# A minibinder against an archaeal MPN domain

The target is an MPN domain-containing protein from a Euryarchaeota archaeon.

Target sequence: MKRVEAITRKTLRMILEASRDIYPREFGAILRAEEGVITELLLIPGTVSGNRHAIFQIHMIPTDFAVVGTVHSHPSGVYEPSDEDRALFNKFGGIHIITGYPFSETTWAAWTNKGARIGLKVLP

Starting binder sequence: SERERRVRELEREIERLLAELERNPGAPDAKIQEFIDVVREAIRARGEPPYVIIDADITDDQYGMYARILRFARAAGVAIALRIR

The two are predicted to dock like this:
């Protein structure tokens, strides 16, 4: 598996649009990548959607090499991980995107499974 | 029955989705209509929502439409893999 380095602009825009559409509830999805570039959103039923929590039922997630992490939105506008997010990221592994209200191209960030901020390139 | 109630609830969600899509520019294309047909058939045949893969070349005016499909999928219990080209 190539290390995840990037997300396509279309995929990022889809995440931001989905975050806005479900607001004030949280959007959540699983990220899949091709050749180190995130291009796919996977929604699995059983995720509890609330104002603060897009909870993934980890045992329902397909295991494959293209699964690289998660994304969820924060209606609060804070796009840093909470303690609960950090626990989830550590369990899931991989990389994670958080979007924050107003869900623009400047109000999101990517995080390691250890909660450290990382950069992702946005490809056209 | 319980199954009949679940089926009615899911059909209402489908009608809500269709109404929202009709209000937006970029009316449903063939892939979106196919998605709706697959979901409806699975519910009617088995009483359960399906797992669906959508390969989408999303144009600028379709993002709102796909966002509503994702919201519908969560509400209806439809698992979706949205592959974005």
């Amino acid at each position: 598996m190539k290390r995840v380095e990037a997300i396509t602009r279309k995929t990022l825009r889809m995440i931001l649009e989905a975050s806005r559409d479900i607001y004030p509830r949280e959007f959540g999805a699983i990220l899949r990548a091709e050749e180190g570039v995130i291009t796919e959103l996977l929604l699995i039923p059983g995720t509890v959607s609330g104002n603060r929590h897009a909870i993934f039922q980890i045992h329902m997630i397909p295991t494959d090499f293209a699964v690289v992490g998660t994304v969820h939105s924060h209606p609060s506008g804070v796009y840093e991980p909470s303690d609960e997010d950090r626990a989830l990221f550590n369990k899931f592994g991989g990389i994670h995107i958080i979007t924050g209200y107003p869900f623009s191209e400047t109000t999101w960030a990517a995080w390691t499974n250890k909660g450290a901020r990382i950069g992702l390139k946005v490809l056209p | 029955s319980e199954r009949e109630r679940r089926v009615r609830e899911l059909e209402r969600e489908i009608e809500r989705l269709l109404a929202e899509l009709e209000r937006n520019p970029g009316a449903p294309d063939a892939k979106i209509q196919e998605f709706i047909d697959v979901v409806r058939e699975a519910i009617r045949a088995r009483g359960e929502p399906p797992y669906v893969i959508i390969d989408a070349d999303i144009t600028d005016d379709q993002y709102g439409m796909y966002a509503r499909i994702l919201r519908f999928a969560r509400a209806a219990g439809v698992a979706i893999a949205l592959r974005i080209r």

All structures and binding effects described here are inferred by computation, not observed in experiments.

## Helix 3 and strand 2

Step 1 edits the binder with p.Ala67Gly, p.Gly77Ala and p.Ile80Met. Ala67, in helix 3, rests against target Glu17 and Asp21; loop residue Gly77 grazes target Pro45; and Ile80, in strand 2, pairs its backbone with target Leu43. The edits are predicted to impair binding severely. The model cannot place this variant reliably, so no contacts reveal which edit is responsible. The starting design remains the current lead.

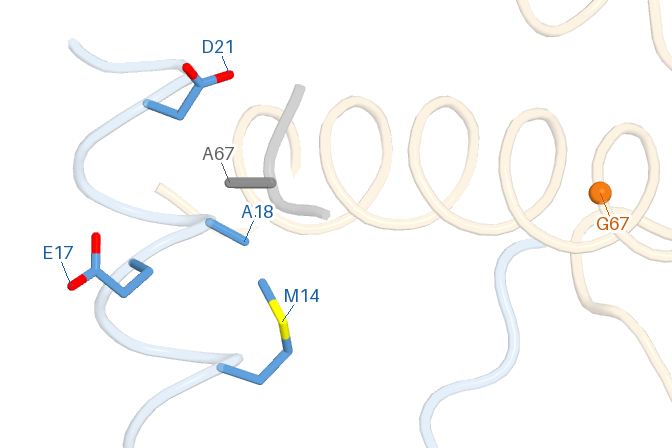
The p.Ala67Gly site, with the variant overlaid on the earlier pose, shows the old residue in gray, the new in orange, and target Met14, Glu17, Ala18 and Asp21 in blue. Throughout, dashed lines are the polar contacts of just the one model drawn; only those that persist from model to model count as bonds in the text.

Step 2 makes p.Tyr63Phe and p.Tyr66Glu in helix 3. Tyr63 lies across target Lys10, Arg13, Met14 and Glu17, and Tyr66 also covers Met14. By the model, the variant is far less likely to bind. Phe63 has no lasting contact and nearby salt bridges disappear, while Glu66 still meets the methionine. A carboxylate on that nonpolar side chain is a plausible cause, though neither edit is tested alone.

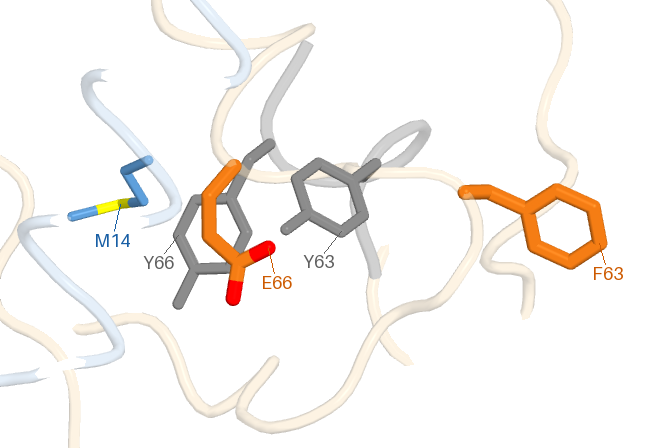
The edits p.Tyr63Phe and p.Tyr66Glu beside target Met14, with the old binder overlaid on the new pose.

Step 3 brings p.Tyr51Glu, p.Ile80Gln and p.Leu82Met. Tyr51, in strand 1, leans on target Leu42. Ile80 and Leu82 form backbone hydrogen bonds with target Leu43 and Leu41, and Leu82 also touches target Met14. The set is predicted to diminish binding. Glu51 loses contact and both backbone bonds vanish, suggesting that the edits together loosen the strand pairing.

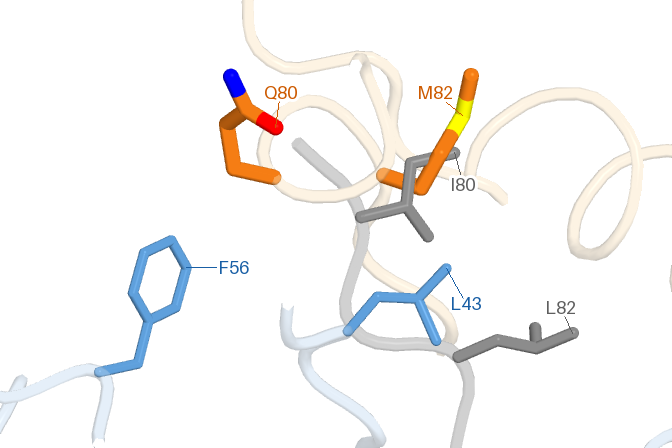
The edits p.Leu82Met and p.Ile80Gln near target Leu43 and Phe56, with the old binder overlaid on the new pose.

Step 4 pairs p.Asp57Trp with p.Ile84Asn. Loop residue Asp57 forms a salt bridge with target Lys10. Ile84, in strand 2, nestles among target Lys10, Thr11, Met14 and Leu41 and pairs with the target backbone at Thr39. This variant is less likely to bind, by the model. Trp57 only brushes the lysine, which is also all that Asn84 retains. A polar amide probably suits this largely nonpolar niche poorly, although the tryptophan may contribute.

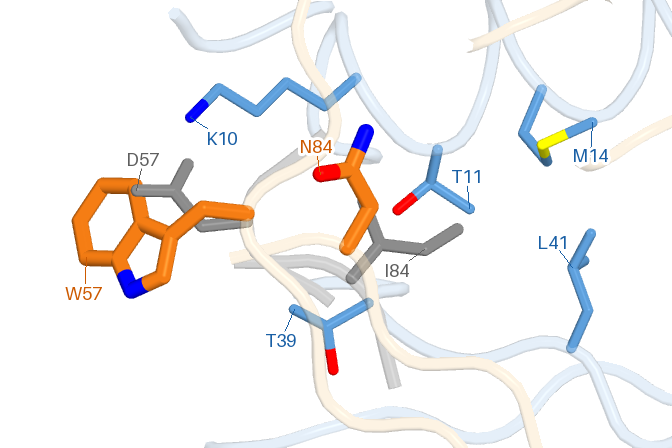
The edits p.Ile84Asn and p.Asp57Trp with target Lys10, Thr11, Met14, Thr39 and Leu41.

Step 5 combines p.Ala67Pro, p.Leu70Ile and p.Leu82Met. Ala67 faces target Glu17 and Asp21, both leucines touch target Met14, and Leu70 also reaches target Phe27 and Leu43. The combination is predicted to impair binding. Pro67 adds contacts and Met82 keeps its backbone bond, but Ile70 retains only target Leu43. Proline lacks an amide hydrogen and isoleucine branches near the backbone, so either may strain helix 3.

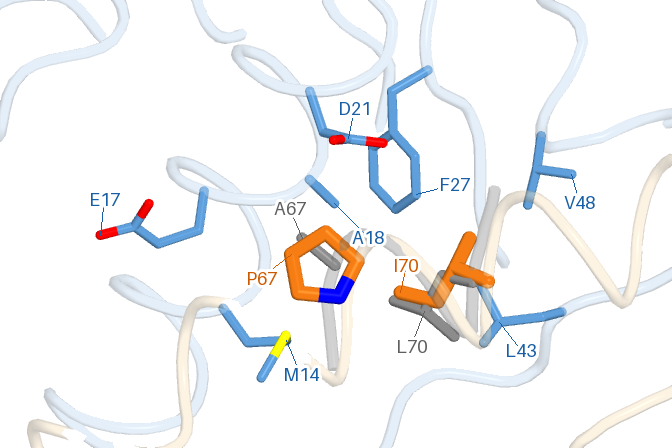
The edits p.Ala67Pro and p.Leu70Ile with target Met14, Glu17, Ala18, Asp21, Phe27 and Leu43.

Step 6 introduces p.Leu70Trp, p.Ala79Phe and p.Ile84Leu. Leu70 and Ile84 both adjoin target Met14, and Ala79 sits against target Pro45. Predicted binding is about unchanged. Trp70 additionally reaches target Ala18 and Leu41, and Phe79 target Met60 and Ile61, while Leu84 loses target Leu41. The surface seems to have room for larger nonpolar groups, without net benefit in this combination.

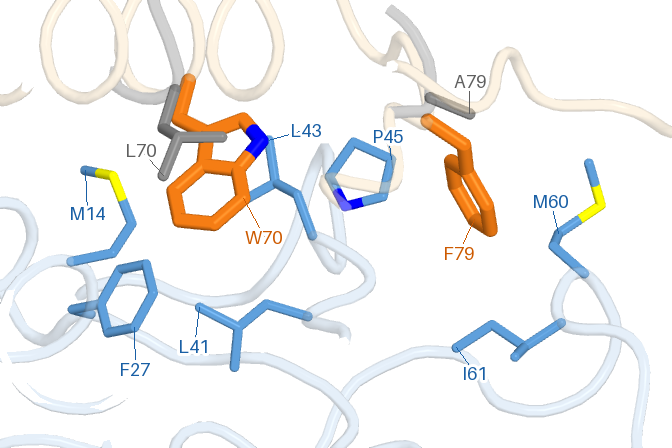
The edits p.Leu70Trp and p.Ala79Phe with target Met14, Phe27, Leu41, Leu43, Pro45, Met60 and Ile61.

Step 7 applies p.Ala67Gln, p.Ala79Asn and p.Leu82Ile to residues that touch target Glu17 and Asp21, Pro45, and Met14, respectively. The model finds the result much less likely to bind. The binder adopts another pose, with Ile82 pairing to target Leu43 instead of Leu41 and both new amides making only glancing contact. The original fit apparently cannot accommodate all three edits.

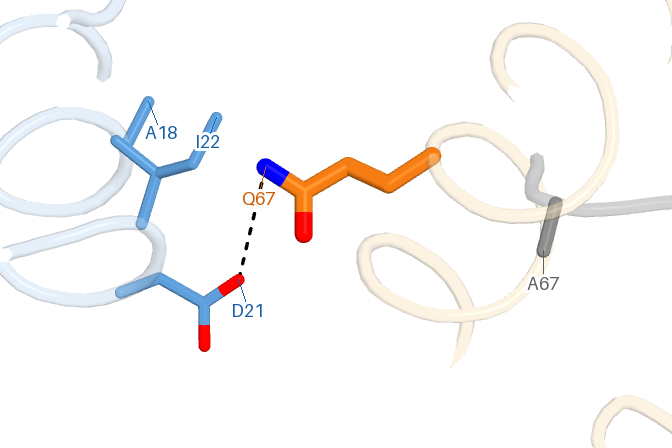
The edit p.Ala67Gln near target Ala18, Asp21 and Ile22, with the old binder overlaid on the new pose.

Step 8 tries p.Ala67Tyr, opposite target Glu17 and Asp21, with p.Ile80Leu, at the backbone bond to target Leu43. The pair is predicted to diminish binding. Leu80 keeps that bond and Tyr67 adds target Ala18, but binder Arg68 loses its salt bridge to target Asp21 and binder Arg71 leaves target Ile22. The ring may crowd the helix, though an effect of Leu80 cannot be excluded.

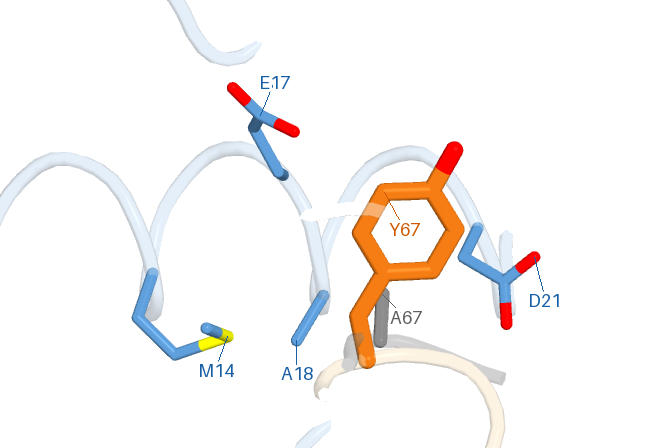
The edit p.Ala67Tyr with target Met14, Glu17, Ala18 and Asp21.

## The strands and the scaffold behind the interface

Step 9, still on the starting design, makes p.Glu22Pro in helix 1 and p.Phe72Leu in helix 3. Neither old residue has a lasting target contact. The edits are predicted to improve binding, and the variant becomes the current lead. The new residues also stay off the target. Binder Arg74 gains contact with target Leu43, binder Arg83 parts from the like-charged target Arg32, and the Arg68 salt bridge is lost. Any benefit is presumably indirect, through the binder's own fold.

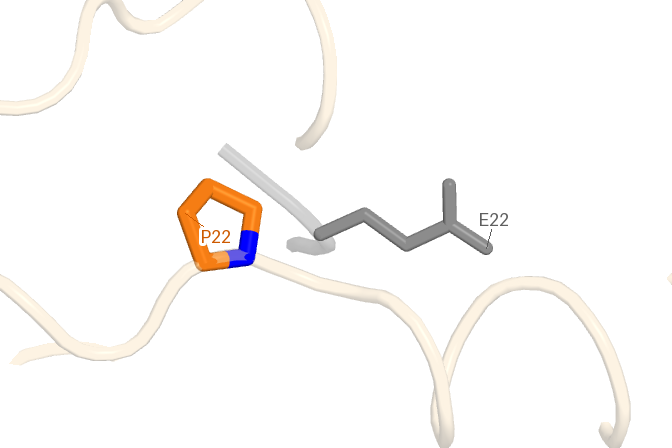
The edit p.Glu22Pro, with the old binder overlaid on the new pose and no target residue near enough to draw.

Step 10 makes p.Pro22Arg, away from the target, and p.Arg83Pro, where the arginine forms a salt bridge with target Glu40. They are predicted to impair binding greatly. Arg22 makes no steady contact, and Pro83 touches the glutamate without pairing charges. Proline also fits strands poorly, making it the likelier cause, although replacing Pro22 may matter too.

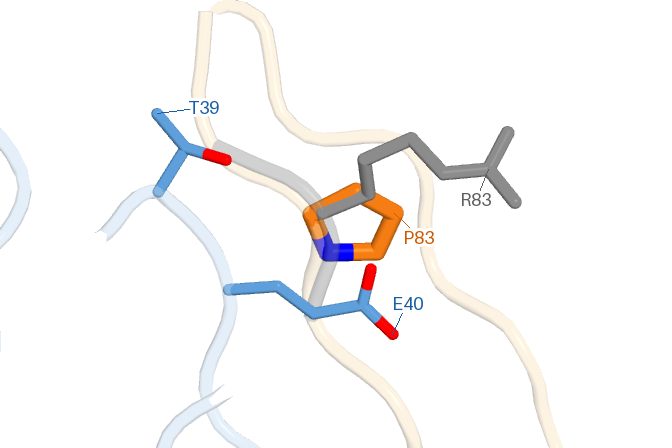
The edit p.Arg83Pro beside target Thr39 and Glu40.

Step 11 combines p.Ile43Gly and p.Ala45Val, at helix 2 positions clear of the target, with p.Tyr51Phe, whose original ring rests on target Leu42. The trio is predicted to boost binding and is carried into the current lead. Gly43 and Val45 remain outside the interface, and Phe51 merely skims the leucine. The contacts do not explain the gain.

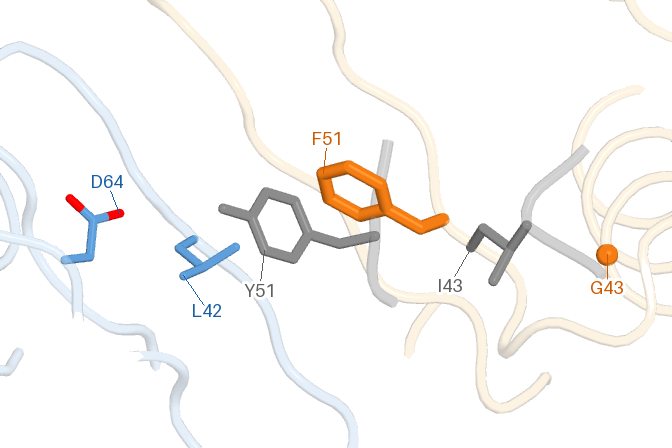
The edits p.Tyr51Phe and p.Ile43Gly with target Leu42 and Asp64.

Step 12 introduces p.Phe51Leu, p.Asp55Val and p.Ala75Ser. Of the old residues, only Phe51 reaches the target, lightly, at Leu42. By the model, the variant is about as likely to bind, and the current lead stays. Leu51 and Val55 make no lasting contact and Ser75 grazes target Arg25, so these edits are probably too peripheral to matter much.

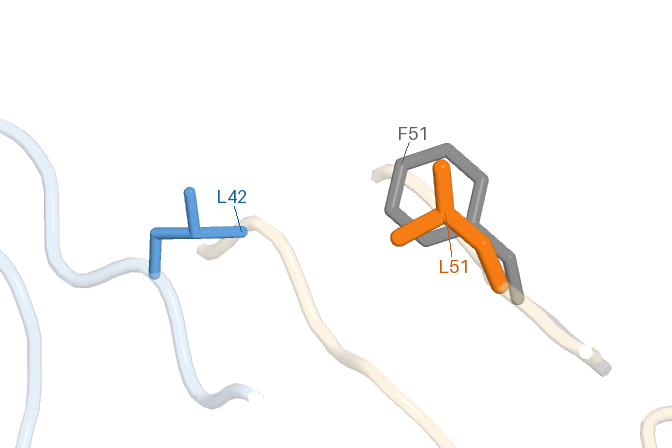
The edit p.Phe51Leu near target Leu42.

## The polar rim and the edges of the nonpolar patch

Step 13 makes p.Arg71Tyr and p.Arg85Asn. Arg71 forms a salt bridge with target Asp21 and touches target Ile22, while the Arg85 backbone bonds to target Lys10. Predicted binding holds about level, and the edits are not kept. Tyr71 retains the isoleucine contact and Asn85 the backbone bond, though binder Asp57 loses its salt bridge. Binder Arg68 now pairs with target Asp21, possibly standing in for Arg71.

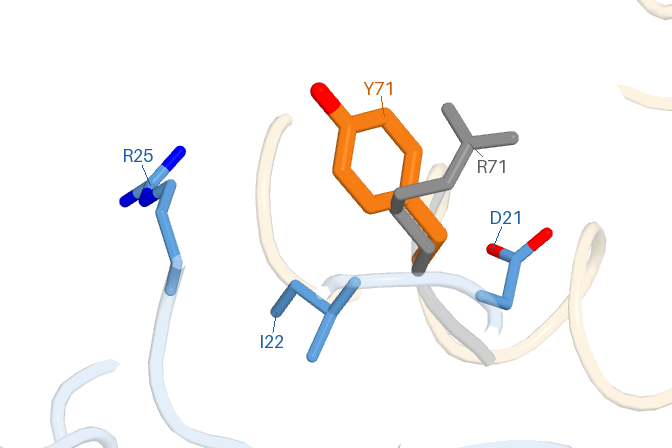
The edit p.Arg71Tyr with target Asp21, Ile22 and Arg25.

Step 14 pairs p.Phe51Leu with p.Ala79Ser. In the current lead, Phe51 skims target Leu42, and Ala79 only brushes target Leu43, Ile44 and Pro45. The model sees little change in binding, so the current lead stands. Leu51 grazes target Met60 and Ser79 keeps the alanine's light contacts, consistent with a minor role for both side chains.

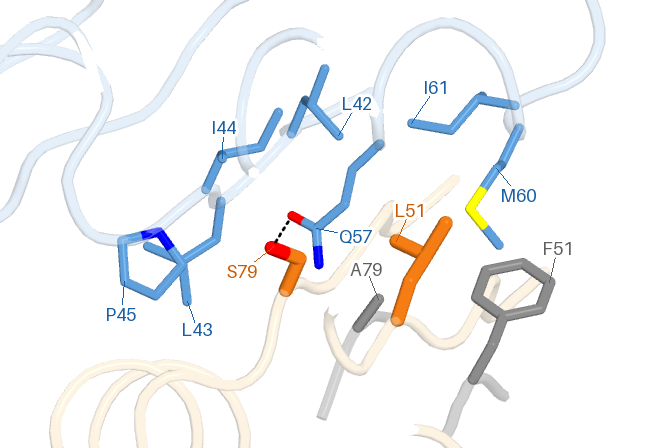
The edits p.Ala79Ser and p.Phe51Leu with target Leu42, Leu43, Ile44, Pro45 and Met60.

Step 15 applies p.Asp60Asn and p.Arg74Ala. Asp60 holds target Arg13 by a salt bridge and a backbone hydrogen bond, and Arg74 lies against target Leu43. The variant is about equally likely to bind, by the model, and is not adopted. Asn60 keeps the backbone bond and replaces the bridge with a hydrogen bond, while Ala74 still reaches the leucine. Neither charge appears essential.

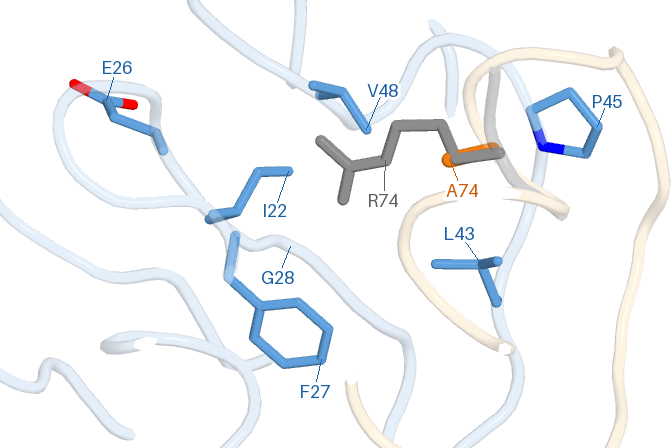
The edit p.Arg74Ala with target Phe27, Gly28, Leu43 and Pro45.

Step 16 combines p.Ala67Gly, p.Ala73Gly and p.Leu82Met. Ala67 meets target Glu17 and Asp21, Ala73 just reaches target Leu43, and Leu82 engages target Met14 and Leu41. Predicted binding is essentially unaltered, and the current lead remains. The glycines shed contact, but Met82 preserves the leucine's packing and backbone bond. This suggests that Gly67 and Met82 alone do not account for the earlier losses, although the scaffold now differs.

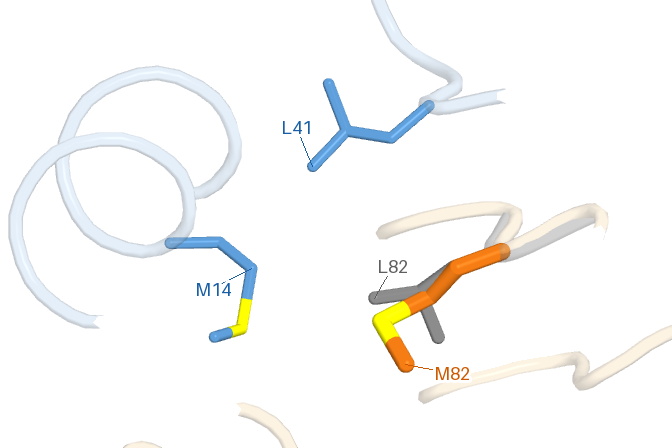
The edit p.Leu82Met with target Met14 and Leu41.

Step 17 brings p.Tyr63Lys, p.Ala73Ser and p.Arg74Lys. Tyr63 spans target Lys10, Arg13, Met14 and Glu17, while the other two border target Leu43. The edits are predicted to leave binding much the same and are not retained. Lys63 keeps target Arg13 and Glu17, Lys74 keeps the leucine, and Ser73 loses contact. Binder Ile58 and Asp60 give up their bonds to target Lys10 and Arg13. The ring at 63 thus seems dispensable, which points toward Glu66 as the problem in step 2.

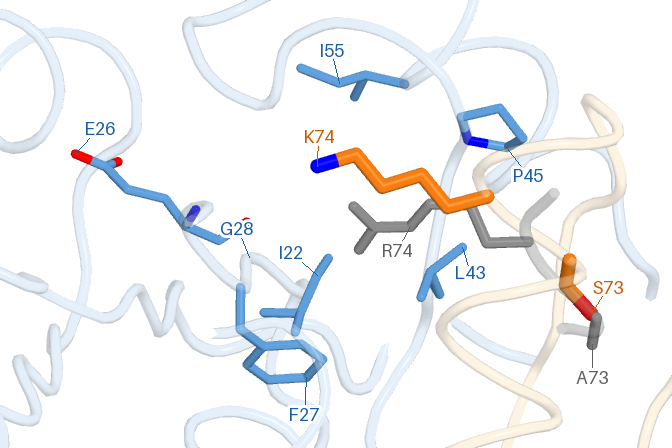
The edits p.Arg74Lys and p.Ala73Ser with target Phe27, Gly28, Leu43 and Pro45.

## The interface as a whole

The best design by prediction comes from step 11 and carries p.Glu22Pro, p.Ile43Gly, p.Ala45Val, p.Tyr51Phe and p.Phe72Leu.

Its sequence: SERERRVRELEREIERLLAELPRNPGAPDAKIQEFIDVVREAGRVRGEPPFVIIDADITDDQYGMYARILRLARAAGVAIALRIR

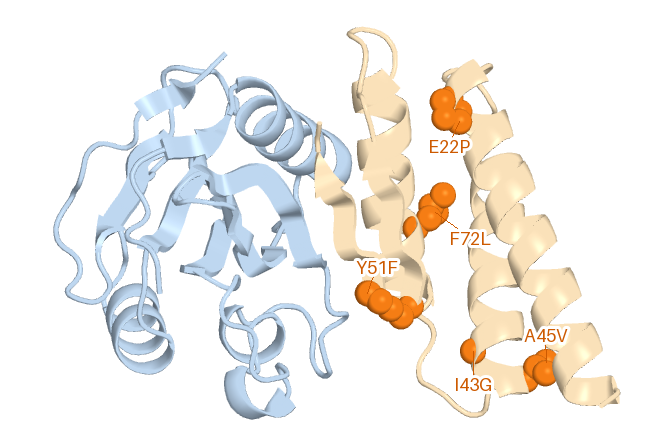
The whole final complex, with the target pale blue, the binder pale orange, and side chains that differ from the start as orange spheres.

The predictions favor a binder strand whose backbone at positions 80, 82 and 84 pairs with target Leu43, Leu41 and Thr39, beside a helix covering target Met14, Phe27 and Leu43. This core suits nonpolar or aromatic binder side chains: tyrosine at 66, leucine or tryptophan at 70, leucine or methionine at 82, and isoleucine or leucine at 84. Position 67 fares best when small. Ile80 and Arg83, the partner of target Glu40, are worth keeping, since every variant replacing either is predicted to impair binding.

The rim is more forgiving, with the substitutions tried at binder positions 60, 71, 74 and 85 tolerated. The predicted gains come from edits lying mostly outside the interface, so the supporting fold deserves attention. Because edits always come in groups, the cautions are inferences: the predictions disfavor charged or polar groups against target Met14, bulky residues at binder position 67, and proline within the contacting helix or the paired strand.